# A nanobody against a PqqD family protein

The target is a PqqD family protein from Rhodothermales, or possibly one domain of it. The binding site spans a helix near its C-terminus, its N-terminal strand, and a short internal strand with the adjoining loop. The binder is a 118-residue nanobody.

Target sequence: MPTTLPPDTPLRRSDRAMHADVNGTAVMLDVEGGQYYGLNEVGTHIWGLLDAPATPAEIAADLPRHFAVEPAEAEAATWAFLADLLDRGMIEPA

Starting nanobody: QVQLVESGGGLVQAGGSLRLSCAASGSTSRIKSMGWYRQAPGKQRDFLAVISRKDYIIYADSVKGRFTISRDNAKNTAYLQMNSLKVEDTAVYYCAAKLSIEDVRPYWGQGTQVTVSS

Here is the predicted structure of the unmutated complex.
């Protein structure tokens, strides 16, 4: 069943999300697949921003402040990544 | 290795509708999400919508209520239904797919032109 989220919907880390910091890299356990994933620098940064509730728009606006990335590319990366995290149950609407 | 092919673009009068398709081929079981973007001449590429494997959907504010993204898993195809089209919707429309949580950069199709005349 489709779940549509407005782009100003705050998202938060799920209490069930299993993750660790390994040498400055966020490592996530994908419980459905039973595999560990290491996030790249951008993914690790986005995960860090979700330490408190944040909207997709806020996260996408933050990326150009920390990375050499065009705003449109930052949006594309953010929205695809957040959609994947929602699927995995790592984040949820706040 | 995923190939994305957009179709369904064309010329339409303002107020009209179009349905875009993005057919994925190759390693399609690895696709985590599919999305639609557009780029008008002289402008940046704009996000429109993204749909995840479990049907989480996010729309850009600029198109909410007018555009609908959907996905047919059996056909490995994403769709963008565009209603109430305006001249400002004129752009090249791009499909994108994300295959890996470890690399957040999406793969892009070649695009399909949509032209809305007044």
């Amino acid at each position: 069943m489709p779940t549509t989220l407005p782009p100003d919907t705050p998202l938060r880390r799920s209490d069930r999300a299993m993750h660790a910091d390994v040498n400055g890299t966020a490592v996530m356990l994908d419980v459905e697949g039973g595999q560990y994933y290491g996030l790249n620098e951008v993914g690790t940064h986005i995960w860090g921003l979700l330490d408190a509730p944040a909207t997709p728009a806020e996260i996408a606006a933050d990326l150009p402040r920390h990375f050499a990335v065009e705003p449109a590319e930052a949006e594309a990366a953010t929205w695809a990544f957040l959609a994947d995290l929602l699927d995995r149950g790592m984040i949820e609407p706040a | 290795q995923v190939q994305l092919v957009e179709s369904g673009g064309g010329l339409v009068q303002a107020g009209g509708s179009l349905r875009l398709s993005c057919a994925a081929s190759g390693s399609t079981s690895r696709i985590k999400s599919m999305g639609w973007y557009r780029q008008a001449p002289g402008k940046q590429r704009d996000f429109l919508a993204v749909i995840s494997r479990k049907d989480y959907i996010i729309y850009a504010d600029s198109v909410k209520g007018r555009f609908t993204i959907s996905r047919d898993n059996a056909k490995n195809t994403a769709y963008l239904q565009m209603n109430s089209l305006k001249v400002e919707d004129t752009a090249v429309y791009y499909c994108a797919a994300k295959l890996s949580i470890e690399d957040v950069r999406p793969y892009w199709g070649q695009g399909t032109q949509v032209t809305v005349s007044s």

All structures and outcomes here are computed predictions, and none rests on a binding measurement. Numbering is sequential along each chain and follows no antibody scheme. Mutations are always in the binder, and each variant is compared with the parent sequence, the best design so far.

## CDR2 and neighboring CDR1

Q: What happens when Asp55, in CDR2, is changed to Glu?

A: The variant scores above the starting design and becomes the parent sequence. Both residues lie against target Pro2 and make a backbone-to-backbone hydrogen bond with target Thr3. Glutamate keeps the charge and adds a methylene, but the unchanged contacts do not explain the gain.

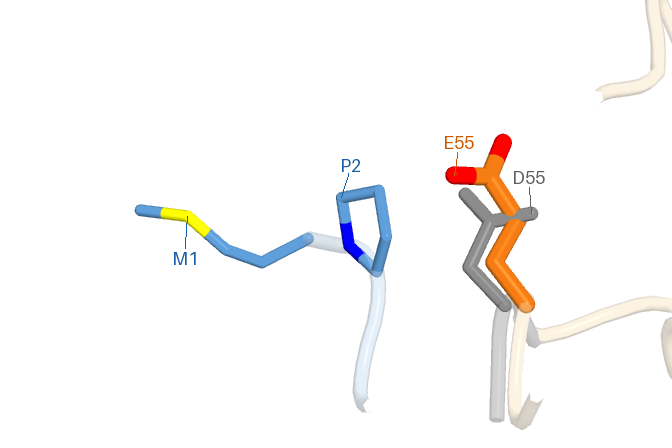
Asp55 to Glu beside target Met1 and Pro2, with the old side chain gray, the new one orange and target residues blue. Only one of the repeated predictions is pictured each time, with dashes for its possible hydrogen bonds; the discussion ignores those that don't recur across predictions.

Q: How does Ser52 to Asn, also in CDR2, fare?

A: It falls far below the parent sequence. Ser52 sits against Ala83 and Asp87 of the target helix and hydrogen bonds to Asp87. With asparagine, the complex cannot be modelled confidently. An amide can also form hydrogen bonds, so its size or geometry may be the obstacle.

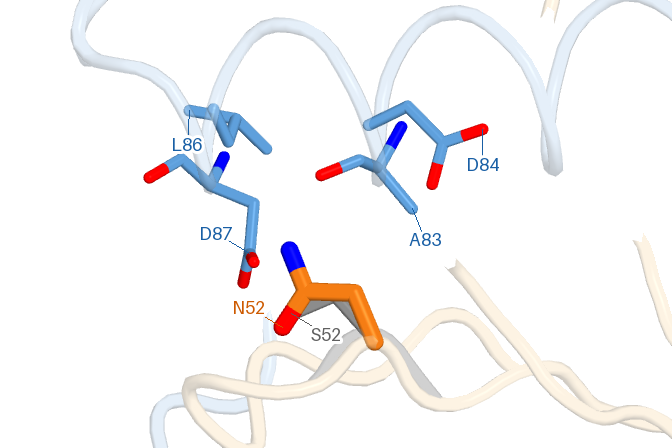
Ser52 to Asn, laid onto the earlier design's pose, near target Ala83, Asp84, Leu86 and Asp87.

Q: What does Tyr56 to Phe do in the same loop?

A: It scores about level with the parent sequence, and tyrosine stays. Either ring rests against target Thr3, Leu86 and Asp87, which suggests that the hydroxyl contributes little.

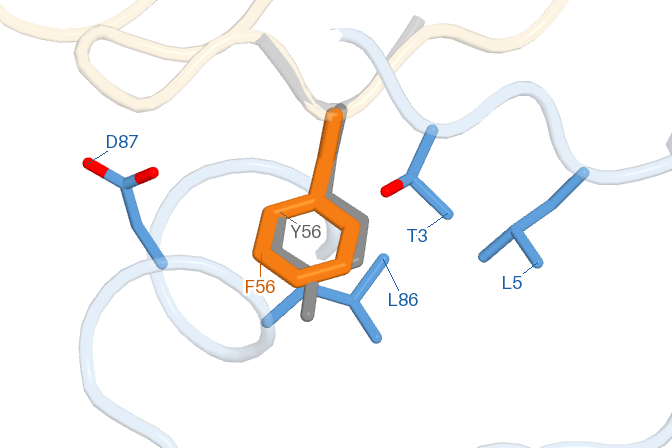
Tyr56 to Phe among target Thr3, Leu5, Leu86 and Asp87.

Q: And Ser52 to Val?

A: This variant scores far below the parent sequence, and its placement on the target is uncertain. Valine is branched and has no hydroxyl to offer target Asp87. Taken with asparagine, it suggests that this position needs both serine's small size and its hydrogen bond.

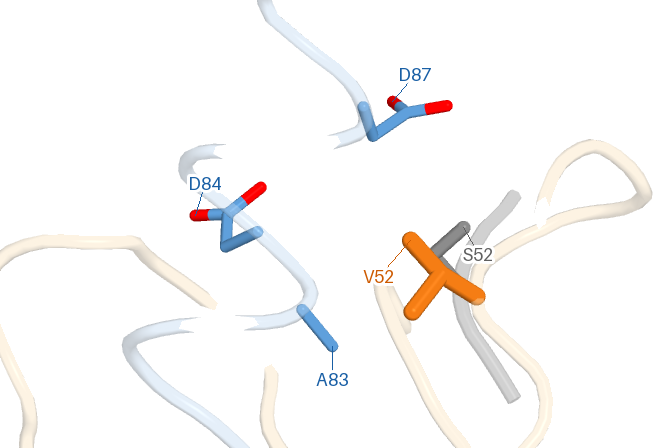
Ser52 to Val near target Ala83, Asp84 and Asp87.

Q: In CDR1, what follows from Ser33 to Arg?

A: The result is far below the parent sequence. Ser33 hydrogen bonds through its backbone to target Asp84, whereas the arginine variant has no reliable binding mode. A positive charge might seem suited to that aspartate, but so long a side chain probably lacks room against the helix.

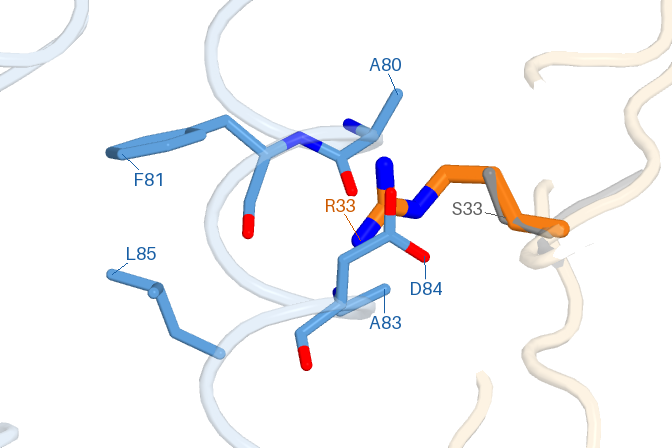
Ser33 to Arg, laid onto the earlier design's pose, near target Ala80, Phe81, Ala83, Asp84 and Leu85.

Q: Back in CDR2, what is the effect of Lys54 to Leu?

A: The two score about the same, so lysine remains. Leucine loses a hydrogen bond to the backbone of target Asp87, yet still leans on that residue and bonds to it through its own backbone. The lysine's amino group appears dispensable.

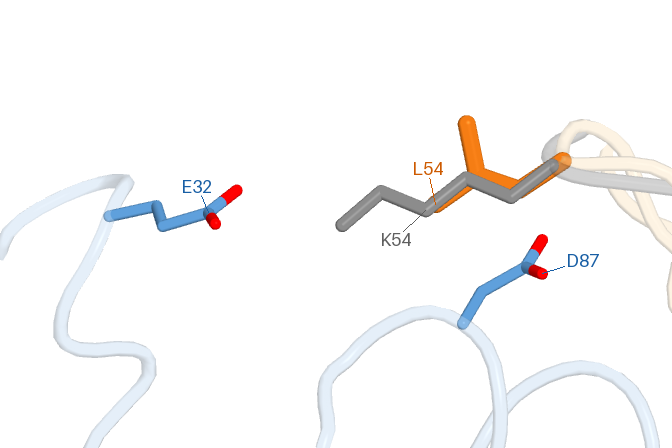
Lys54 to Leu with target Glu32 and Asp87.

Q: What if CDR2 takes Arg53 to Met, Glu55 to Leu and Ile57 to Leu together?

A: The combination lands far below the parent sequence. Beforehand, Arg53 grazes target Asp87, Glu55 meets target Pro2 and Thr3, and Ile57 lies against target Thr4 while pairing its backbone with Thr3 and Leu5. Afterward, no dependable complex emerges. Side chains can influence the loop shape that backbone pairing requires, but no single mutation can be blamed.

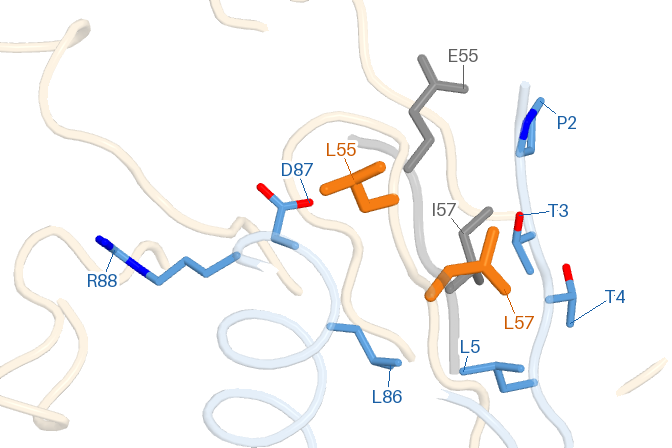
Glu55 to Leu and Ile57 to Leu, laid onto the earlier design's pose, with target Pro2 through Leu5 and Leu86 through Arg88.

## CDR3 and the surroundings of target Asn40

Q: How does Val104 to Pro, in CDR3, compare?

A: It scores above the parent sequence and is carried forward. In the parent's model, valine only brushes target Asn40, while proline nestles among target Val42, Gly43, Ile46, Ala77 and Phe81. Binder Glu102, Asp103 and Pro106 also gain contacts, with target Gly38, Asn40 and Ala76 respectively. Proline restricts the backbone, so it may hold CDR3 in a shape that fits this largely nonpolar patch.

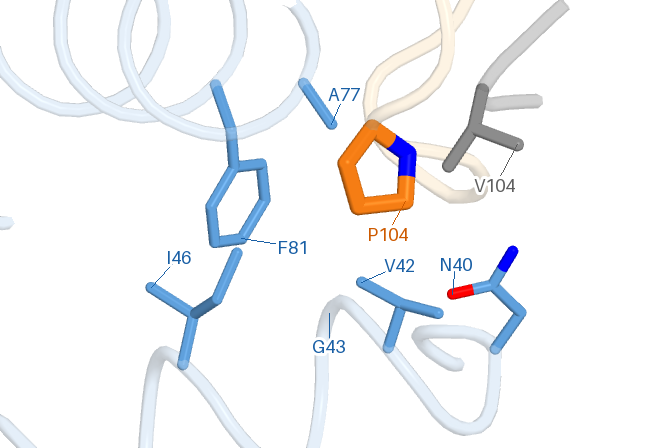
Val104 to Pro among target Asn40, Val42, Gly43, Ile46, Ala77 and Phe81.

Q: Next door, what comes of Asp103 to Asn?

A: The variant ends up below the parent sequence. Aspartate lies against target Asn40 and hydrogen bonds to it, whereas asparagine hardly reaches it. Binder Ser33, Val50 and Ser52 also lose contacts with the helix, although Ile101 and Pro104 gain others. The carboxylate is plausibly the better acceptor for the target's amide.

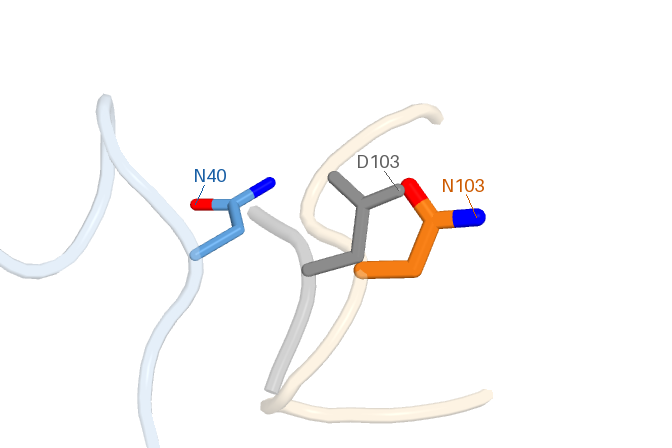
Asp103 to Asn beside target Asn40.

Q: What about Ser33 to Asn, Tyr59 to Asp and Arg105 to Gly, one in each CDR?

A: Together they score far below the parent sequence. In the parent, Ser33 hydrogen bonds to the backbone of target Ala80, Tyr59 covers target Thr4, and Arg105 skims target Asn40 and Ala77. The variant cannot be placed with confidence. Crowding at position 33 would fit the arginine result, but the other two mutations could equally be responsible.

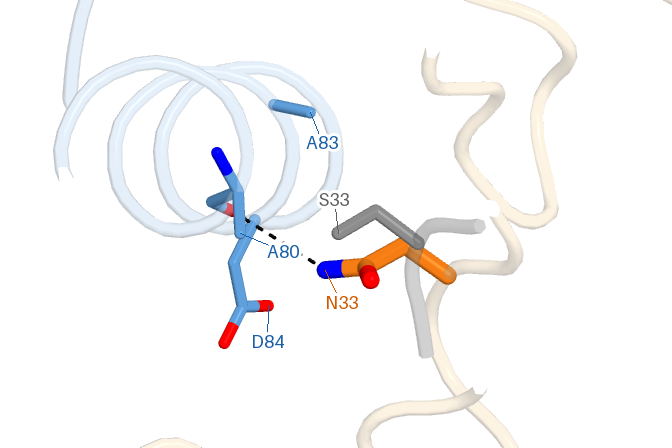
Ser33 to Asn near target Ala80, Ala83 and Asp84.

## The target helix and its flanks

Q: What does Lys98 to Met, at the base of CDR3, bring?

A: It scores far above the parent sequence and takes its place. Lysine lies along target Ala80, Phe81 and Asp84 and forms a salt bridge with Asp84. Methionine touches the same residues without the bridge. Binder Ser33 and Ile101 gain helix contacts and Lys32 no longer sits close to the like-charged target Arg88, though Pro104 loses target Gly43 and Ile46. Burying lysine's charge beside alanine and phenylalanine probably costs more than the salt bridge repays.

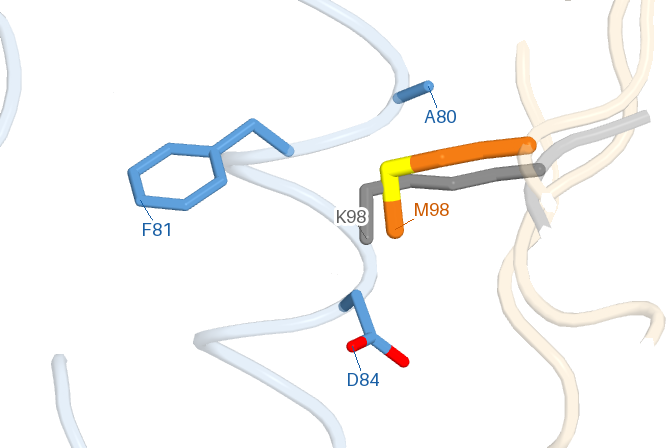
Lys98 to Met against target Ala80, Phe81 and Asp84.

Q: Where does Tyr56 to Glu leave the design?

A: It scores below the parent sequence. Of the ring's contacts with target Thr3, Leu86 and Asp87, glutamate keeps only Leu86. Binder Arg53 and Lys54 each lose a hydrogen bond to Asp87, while Asp61 newly meets target Pro7. Since phenylalanine is tolerated, the missing ring is a likely cause, perhaps along with repulsion from Asp87.

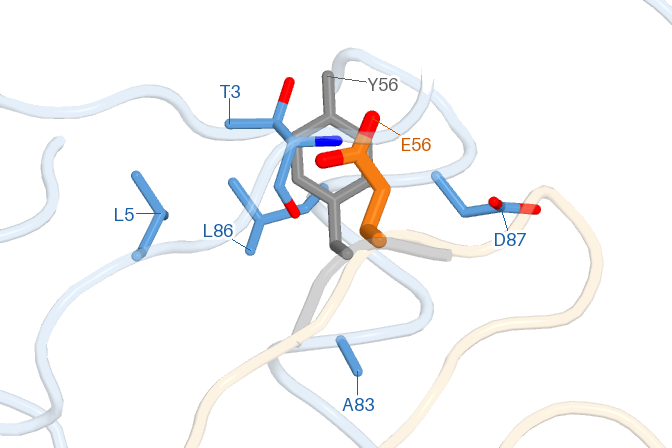
Tyr56 to Glu among target Thr3, Leu5, Ala83, Leu86 and Asp87.

Q: How does Glu102 to Asp, in CDR3, turn out?

A: This mutation puts the design below the parent sequence. Glutamate stretches across target Tyr37 and Gly38, hydrogen bonds to the Gly38 backbone, and pairs its own backbone with that of target Asn40. Aspartate retains only the Asn40 bond, and binder Ile101 and Pro104 each lose a helix contact. With the charge unchanged, shorter reach is the likely explanation.

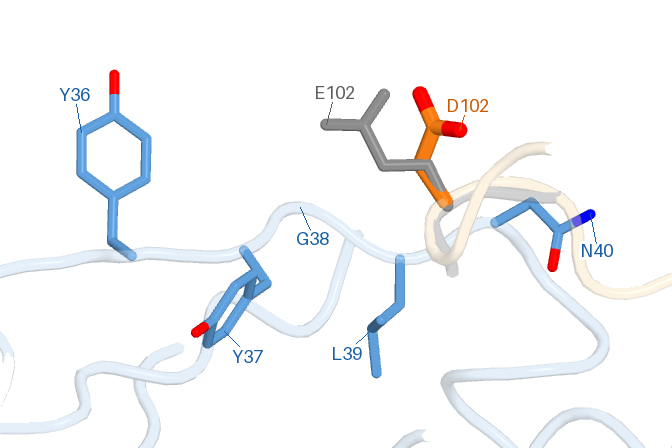
Glu102 to Asp along target Tyr36 through Asn40.

Q: What is the outcome of Lys54 to Arg?

A: It scores roughly even with the parent sequence and is not kept. Arginine preserves lysine's contacts with target Asp87 and adds a salt bridge to target Glu32, while binder Arg53 loses its backbone bond to Asp87. As with leucine, the choice of side chain seems to matter little.

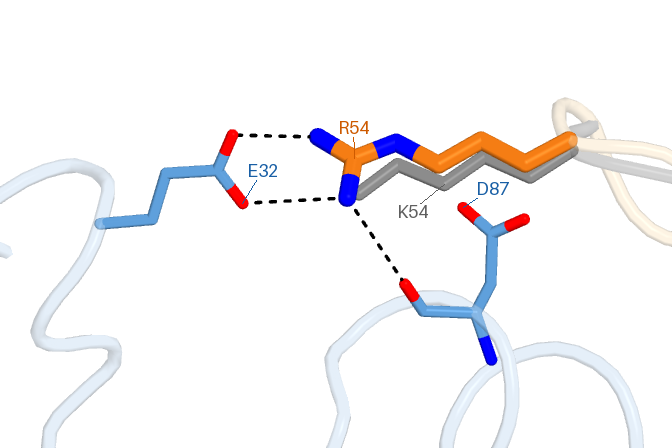
Lys54 to Arg with target Glu32 and Asp87.

## The target's aromatic residues and their neighbors

Q: What happens with Ile101 to Gly in CDR3?

A: The design drops far below the parent sequence. Isoleucine fits among target Tyr37, Phe81, Asp84, Leu85 and Arg88, while glycine makes no lasting contact. Binder Ser33 and Glu102 lose contacts too. Removing the side chain presumably leaves a hydrophobic hollow unfilled and makes the loop more flexible.

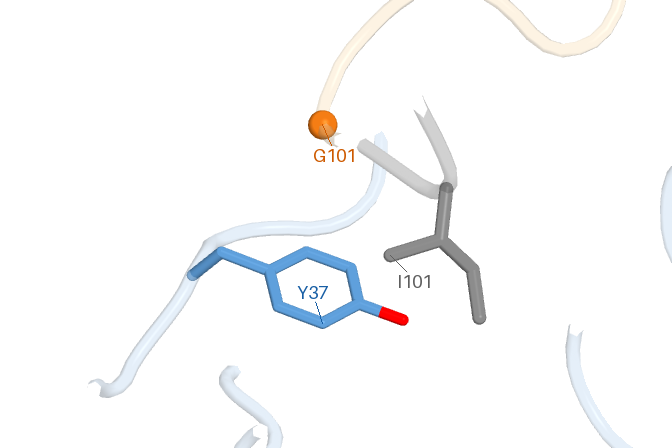
Ile101 to Gly near target Tyr37, with the old binder laid onto the new pose.

Q: How do Lys54 to Arg, Glu102 to His and Pro104 to Ser fare together?

A: They score far below the parent sequence. Arg54 keeps the contacts with target Asp87, and His102 largely reproduces glutamate's. Serine, however, gives up proline's fit against target Val42, Ala77 and Phe81, merely grazing Asn40 and Ala77. Binder Lys32 and Ser33 also lose helix contacts. Arg54 alone is neutral and the lost proline is a plausible cause, but its effect cannot be separated from histidine's.

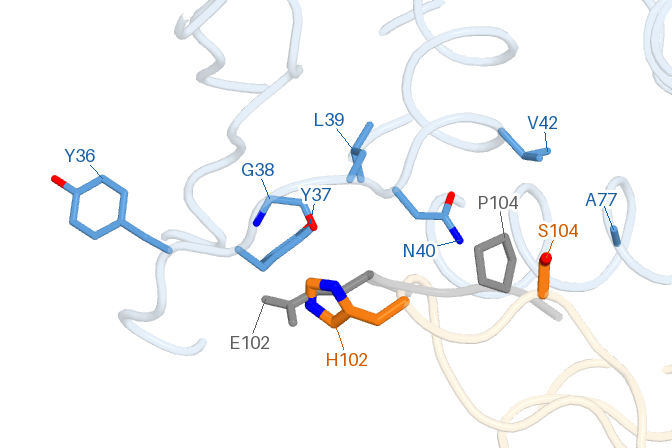
Glu102 to His and Pro104 to Ser near target Tyr36 through Asn40, Val42 and Ala77.

Q: And Lys54 to Phe and Ile58 to Trp in CDR2, combined with Pro106 to Ile in CDR3?

A: This variant scores above the parent sequence, and all three mutations are kept. Ile58 touches only target Pro7 and Trp79, whereas tryptophan also reaches target Leu5, Leu11, Pro56, Leu82, Ala83 and Leu86. Phe54 stays against target Asp87 but loses lysine's bond to its backbone, and Ile106 meets target Ala76 and Ala77 as proline does. Binder Ser33, Val50 and Ser52 each shed a contact, and Lys32 again approaches target Arg88. The indole filling a hydrophobic pocket is an attractive explanation, though no variant tests it alone.

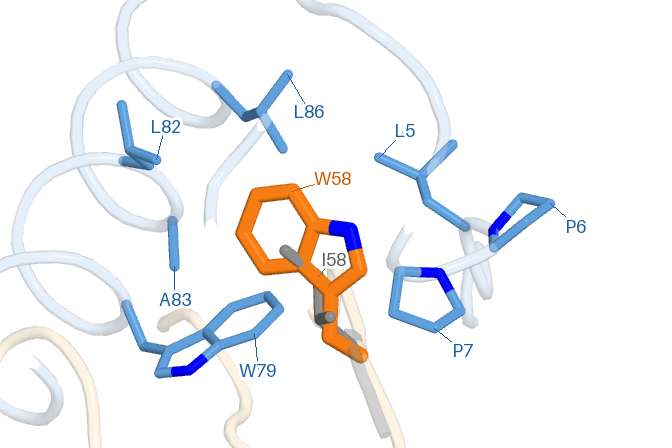
Ile58 to Trp among target Leu5, Pro6, Pro7, Trp79, Leu82, Ala83 and Leu86.

## The whole interface

That last variant is the best overall. It scores far above the starting design, and its interface is predicted with confidence. It carries Lys54 to Phe, Asp55 to Glu, Ile58 to Trp, Lys98 to Met, Pro104 et al.-independent Pro106 to Ile, and Val104 to Pro.

Final nanobody: QVQLVESGGGLVQAGGSLRLSCAASGSTSRIKSMGWYRQAPGKQRDFLAVISRFEYIWYADSVKGRFTISRDNAKNTAYLQMNSLKVEDTAVYYCAAMLSIEDPRIYWGQGTQVTVSS

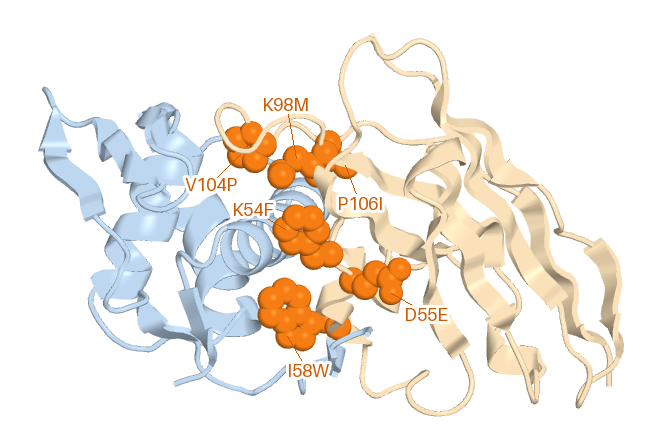
The final complex, with the target pale blue, the binder pale orange and side chains that differ from the start as orange spheres.

The predictions favor nonpolar side chains against the target helix. Binder position 98 prefers methionine to lysine over target Ala80 and Phe81, position 101 needs a hydrophobic side chain such as isoleucine between target Tyr37 and the helix, and position 104 suits proline near target Phe81. Position 56 does well with an aromatic ring against target Leu86. Tryptophan at 58 fills the pocket beside target Trp79, though its benefit is seen only in combination.

The favored polar contacts depend on fit: small serines at binder positions 33 and 52 against the helix, Glu102 reaching the backbone of target Gly38, and Asp103 bonding to target Asn40. Glu55 and Ile57 pair their backbones with the target's N-terminal strand, while position 54 tolerates varied side chains.

The predictions argue against enlarging either serine, putting an acid at 56, removing the side chain at 101, shortening Glu102 or neutralizing Asp103. They also warn against pursuing salt bridges for their own sake: adding one at 54 makes no appreciable difference, and the methionine that gives one up at 98 brings a large predicted gain.